The target is a family IIIA HAD phosphatase from Fannyhessea vaginae.

Target sequence: MSLFTPDDYYKRVDCIPFEYLLEHDVRCILIDRDNTCVPRTTKRVPSEILAWFNHVQHELHIPIYVVSNNVHVRQVQKSAHELGCEALSHAMKPSPRVLTALLRKLDIKPEHALMIGDQIFTDIVAGRLAQTQTILVRPQSKRDLWYTYFLRVLEFFIVRNKNFKG

Starting minibinder sequence: MSPHERVQEAIRTSKSFAELLEAVTKIAEEKEDAAYAEAGDEDDISDEDFDTMDFLNDLVELLFILVFFFEQ

All structures and binding effects are computed predictions, not measurements.

## Round 1: E32Y and M53Y

Binder Glu32, in helix 2, lies against target His72 and Arg74 and hydrogen-bonds to the backbone of Val73 and Arg74. Binder Met53, in helix 3, meets the same histidine through packing and a backbone hydrogen bond. Together, the E32Y and M53Y substitutions reduce predicted affinity for the target. The variant cannot be placed reliably; two aromatic rings may crowd this site, though their effects are not separated.

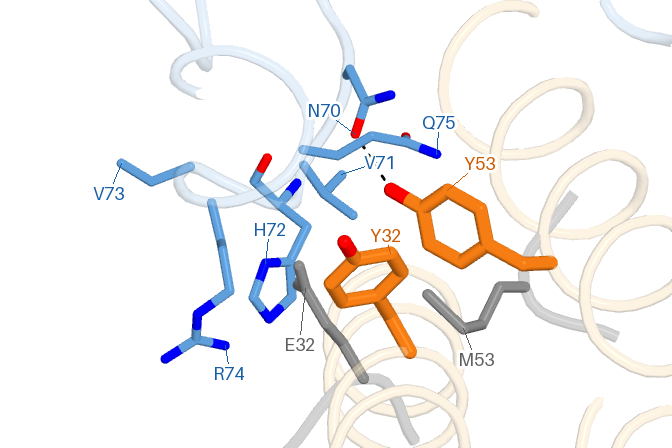
E32Y and M53Y near target His72, Val73 and Arg74, with old side chains in gray, new ones in orange and target residues in blue. Only one of the repeated predictions is pictured each time, with dashes for its possible hydrogen bonds; only those that persist from model to model count as bonds in the text.

## Round 2: L62Y

Binder Leu62, in helix 3, rests on target Trp146 and Phe150. In predicted binding, the L62Y variant is essentially unchanged. Tyrosine keeps those partners, reaches target Val153 and hydrogen-bonds to the Phe150 backbone. The site appears to have room for a ring, but the added contacts bring no clear benefit, and the starting design remains the incumbent.

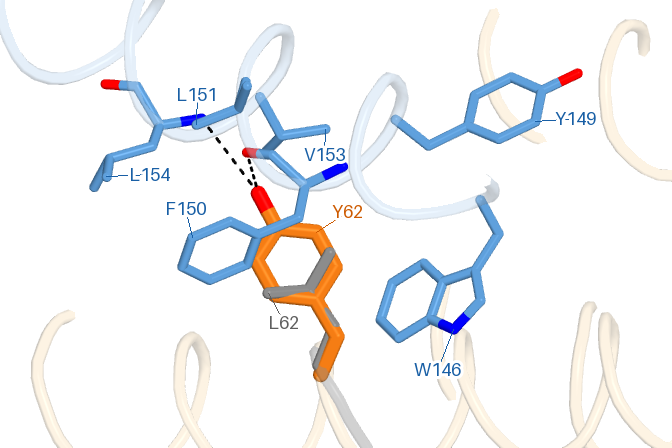
L62Y among target Trp146, Phe150 and Val153.

## Round 3: D58S and F68Q

In binder helix 3, Asp58 forms a salt bridge with target Arg40 while lying near the like-charged Asp144. Binder Phe68 covers target Pro94, Ser95 and Leu129. Against the target, the double variant is predicted to perform far worse than the incumbent. No dependable binding mode emerges. Losing a charge pair, making a nonpolar contact polar, or both could be responsible.

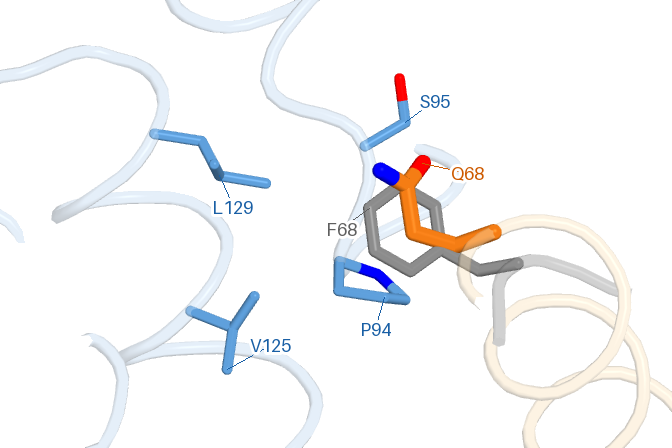
F68Q beside target Pro94, Ser95, Val125 and Leu129.

## Round 4: E32Q and E61H

Binder Glu32 engages the target backbone at Val73 and Arg74, while binder Glu61, in helix 3, contacts target Asn69 and Thr122 and hydrogen-bonds to Gln119. The binder carrying E32Q and E61H falls far short of the incumbent in modelled binding. Its placement is uncertain. Both mutations remove a carboxylate that accepts hydrogen bonds, so either could account for the loss.

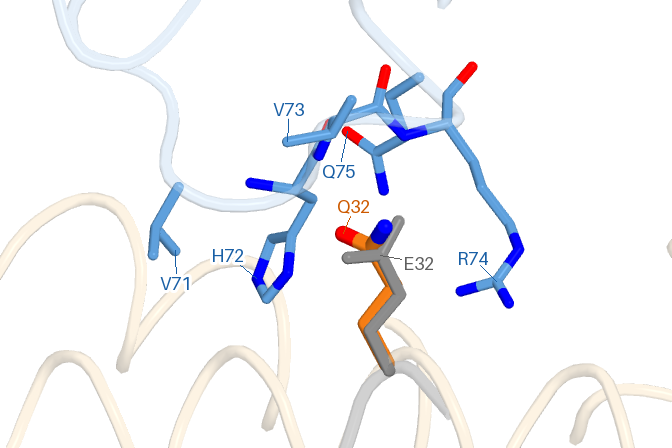
E32Q near target His72, Val73 and Arg74, with the variant superimposed on the earlier design's pose.

## Round 5: K15L

Binder Lys15, in a loop, only grazes target Phe157 and Arg160. There is reason to expect that K15L makes binding neither appreciably stronger nor weaker. Leucine finds no lasting contact with the target, suggesting a peripheral position, and the mutation is not kept.

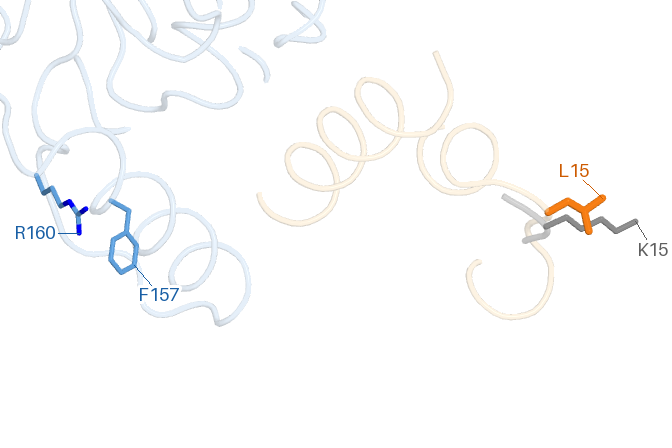
K15L with target Phe157 and Arg160.

## Round 6: L20W and M53S

Binder Leu20, in helix 2, brushes target Val153 and Phe157, and binder Met53 leans on target His72. With L20W and M53S, the variant is computed to bind much less strongly than the incumbent. Its contacts cannot be assigned with confidence. Serine may be too small to cover the histidine, and tryptophan may disturb the binder's own packing.

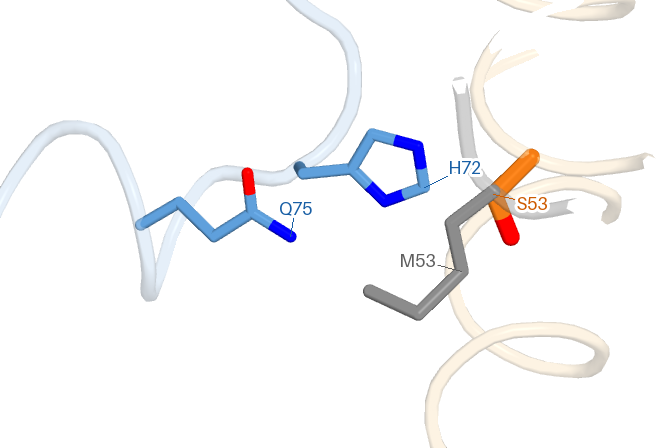
M53S beside target His72 and Gln75.

## Round 7: E61T and L66F

Binder Glu61 sits among target Asn69, Gln119 and Thr122, while binder Leu66, also in helix 3, lightly contacts target Phe150 and Val153. The E61T and L66F substitutions are together about neutral for predicted affinity. Threonine scarcely reaches the glutamate's partners, whereas phenylalanine meets target Leu154. A polar loss and a nonpolar gain may cancel, and neither mutation is retained.

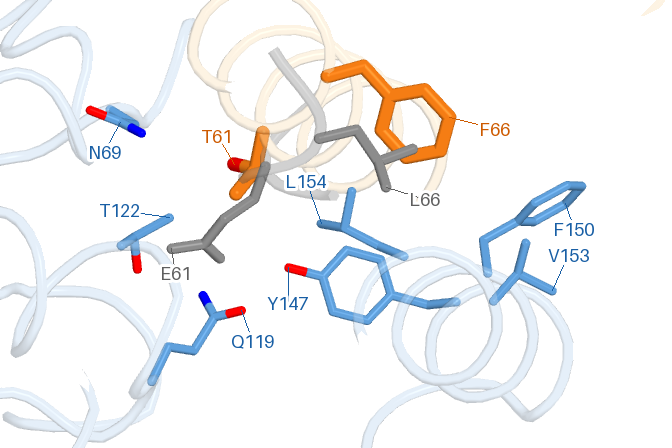
E61T and L66F with target Asn69, Gln119, Thr122, Phe150 and Leu154.

## Round 8: I11T and D54E

Binder Ile11, in helix 1, touches target Phe156, and binder Asp54, in helix 3, pairs with target Lys43. Modelled binding of the I11T and D54E variant is about the same, so the incumbent stands. Threonine preserves the contact, and glutamate moves the salt bridge to target Arg40. This basic patch seems to accept either acid.

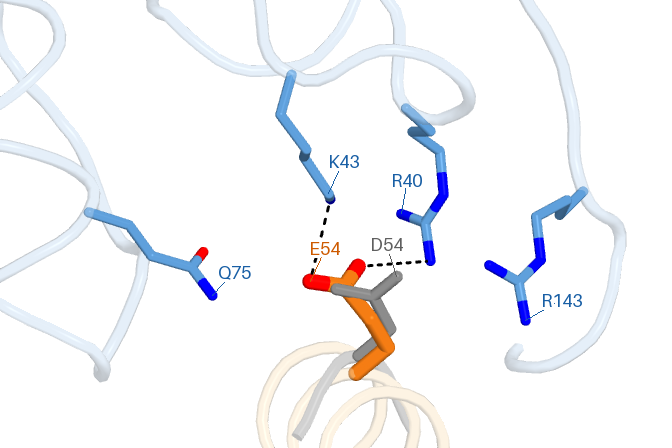
D54E near target Arg40 and Lys43.

## Round 9: F17L and F68D

Binder Phe17, in helix 2, lies on target Val153 and Phe157, and binder Phe68 on target Pro94, Ser95 and Leu129. The variant with F17L and F68D is expected to perform far worse against the target than the incumbent. No reliable complex is obtained. Burying aspartate on a largely nonpolar patch is probably costly, consistent with round 3, although neither round changes position 68 alone.

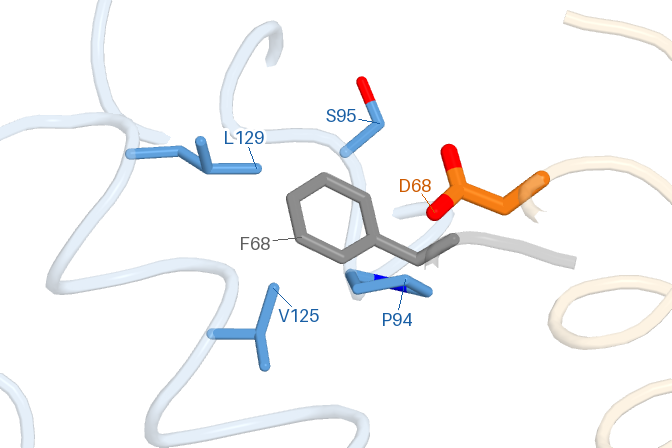
F68D beside target Pro94, Ser95, Val125 and Leu129.

## Round 10: A28G and F64Y

Binder Ala28, in helix 2, touches target Val71, and binder Phe64, in helix 3, rests against target Asn69 and Met92. The binder carrying A28G and F64Y outperforms the incumbent in predicted binding and replaces it. Tyrosine keeps the same partners, while glycine makes a backbone hydrogen bond to target His72. Binder Thr25 now contacts target Val71, and binder Glu29 and Glu32 gain hydrogen bonds to target His90 and the Gln75 backbone, respectively. Removing a methyl group may let helix 2 settle closer, but neither mutation can be credited alone.

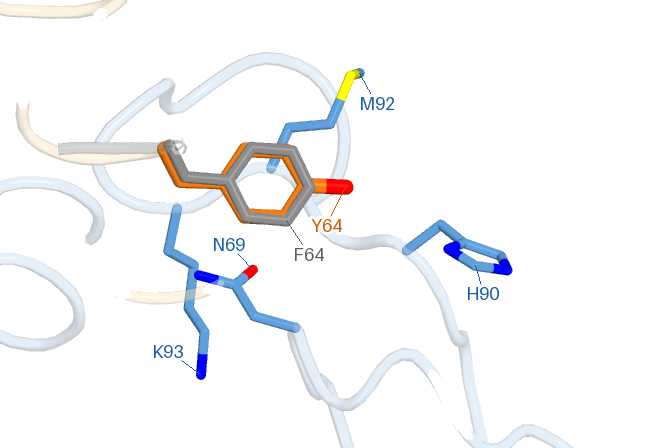
F64Y among target Asn69, His90, Met92 and Lys93.

## Round 11: E32W

Binder Glu32 now hydrogen-bonds to the backbone of target Val73, Arg74 and Gln75. E32W is expected to make binding much weaker. Tryptophan lies against target His72, Arg74 and Gln75 without those hydrogen bonds, and binder Asp33 loses its salt bridge to target Arg74. The glutamate probably caps the start of a target helix, where exposed backbone amides favor an acceptor that tryptophan cannot supply.

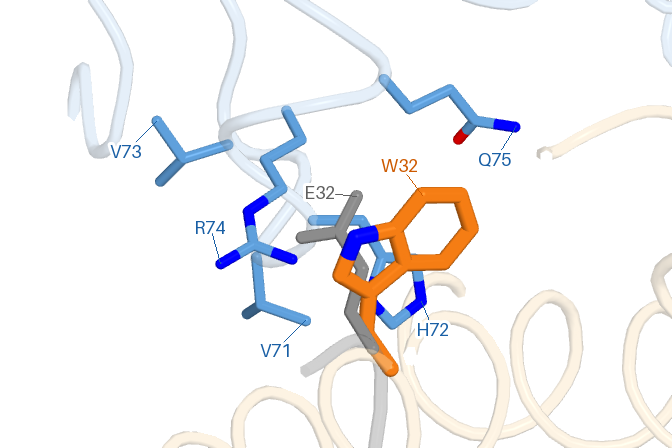
E32W against target His72, Val73, Arg74 and Gln75.

## Round 12: E30D and E61D

Binder Glu30, in helix 2, has no persistent target partner, whereas binder Glu61 hydrogen-bonds to target Asn69, Gln119 and Thr122. The E30D and E61D variant is predicted to bind more strongly than the incumbent, and both mutations are carried forward. Binder Asp61 keeps the bonds to target Asn69 and Gln119 and forms a salt bridge with Arg143. Binder Asn57 gains hydrogen bonds to target Asn70 and His72 while losing that to Asp34. The shorter acid may fit this polar site better, although an indirect effect of binder Asp30, still without a steady contact, is not excluded.

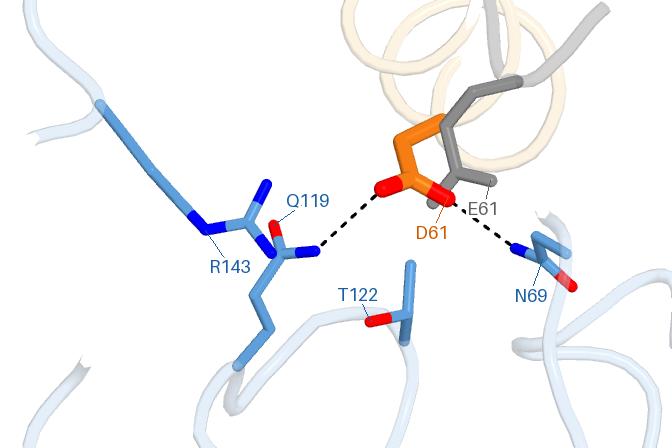
E61D among target Asn69, Gln119, Thr122 and Arg143.

## Round 13: M53A

Binder Met53 still meets target His72 through packing and a backbone hydrogen bond. The M53A substitution sharply reduces computed affinity. Alanine touches the histidine, but the backbone bond disappears, as does the bond from binder Asn57 to that residue. Methionine's long, flexible side chain may hold the histidine in position for these interactions.

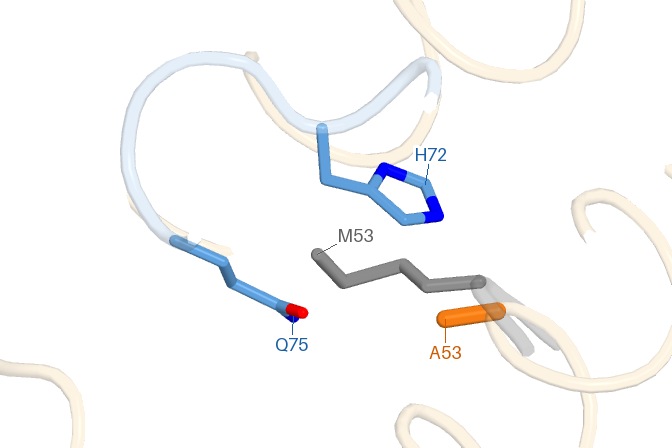
M53A beside target His72 and Gln75.

## Round 14: E42P

Binder Glu42, in the loop between helices 2 and 3, lies along target Lys78 and forms a salt bridge with it. In predicted binding, the E42P variant is impaired. Proline stays in contact with the lysine but cannot pair with its charge, and it may also constrain the loop unfavorably.

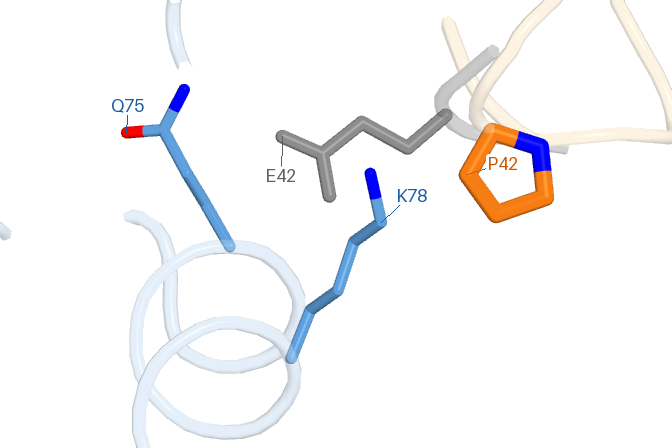
E42P near target Gln75 and Lys78.

## Round 15: I45Y

Binder Ile45, in the same loop, makes no stable contact with the target. The I45Y variant is predicted to perform better than the incumbent and takes its place. Tyrosine only skims target Arg74, which gains a contact with binder Glu42 and loses its salt bridge to binder Asp33. These small changes do not clearly explain the gain.

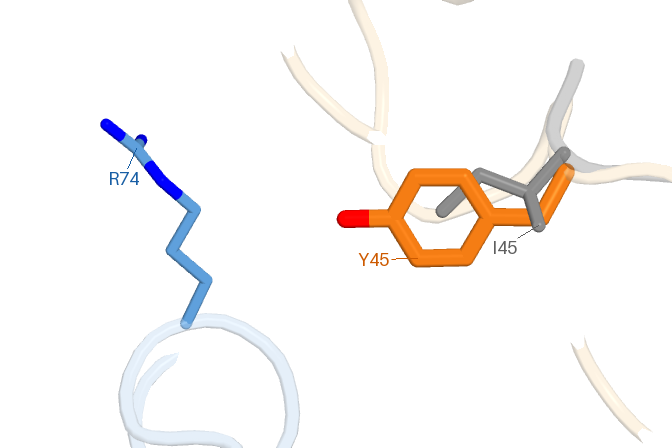
I45Y near target Arg74.

## Round 16: E42W and M53H

Binder Glu42 now rests against target Arg74 and Lys78, and binder Met53 against target His72. The binder carrying E42W and M53H underperforms the incumbent in modelled binding. Tryptophan spreads over target Lys43, Gln75 and Lys78, while the new histidine keeps methionine's contacts and hydrogen-bonds to target Gln75. Binder Asp33 regains its salt bridge, but binder Asn57 loses its bond to target His72, as in round 13. That loss or the removal of a loop charge may outweigh the additions.

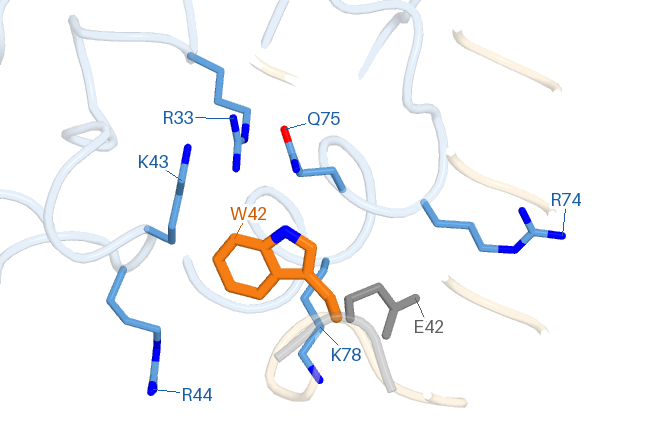
E42W among target Lys43, Arg74, Gln75 and Lys78.

## Final design and target preferences

The best design comes from round 15 and carries A28G, E30D, I45Y, E61D and F64Y. Its predicted binding is far better than that of the starting design, and its interface is modelled with confidence.

Final sequence: MSPHERVQEAIRTSKSFAELLEAVTKIGEDKEDAAYAEAGDEDDYSDEDFDTMDFLNDLVDLLYILVFFFEQ

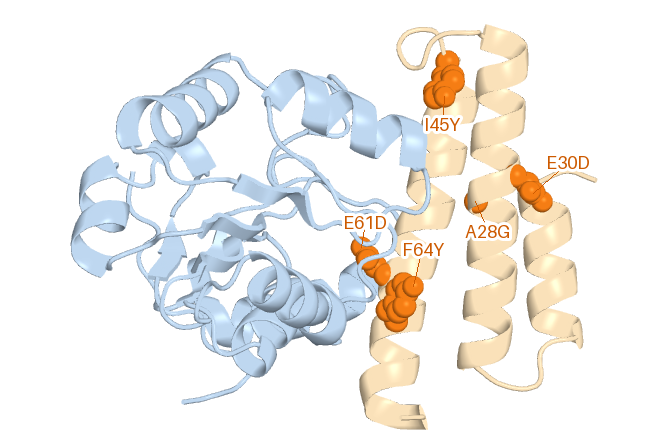
The final complex, with the target in pale blue, the binder in pale orange and side chains that differ from the start as orange spheres.

The predictions favor a binder that grips the target from Asn69 to Gln75. The clearest requirements, each isolated by a single mutation, are binder Glu32, which accepts backbone hydrogen bonds, and Met53, which covers target His72 alongside binder Asn57. Binder Gly28 with Tyr64, and Asp61 with Asp30, are favored as pairs. Tyrosine is preferred at binder position 45 for unclear reasons.

Around this center, the modelled interface places acids at binder positions 42, 43, 54 and 58 opposite target Arg74, Lys78, Lys43 and Arg40. Nonpolar binder Ile65, Phe68 and Phe69 cover the target surface around Phe4, Pro94, Phe121, Val125 and Leu129.

The predictions disfavor tryptophan at binder position 32, alanine at 53 and proline at 42. Paired mutations also caution against other replacements of binder Met53 and against polar residues at 68. Added bulk or extra contacts alone are no assurance of better predicted binding.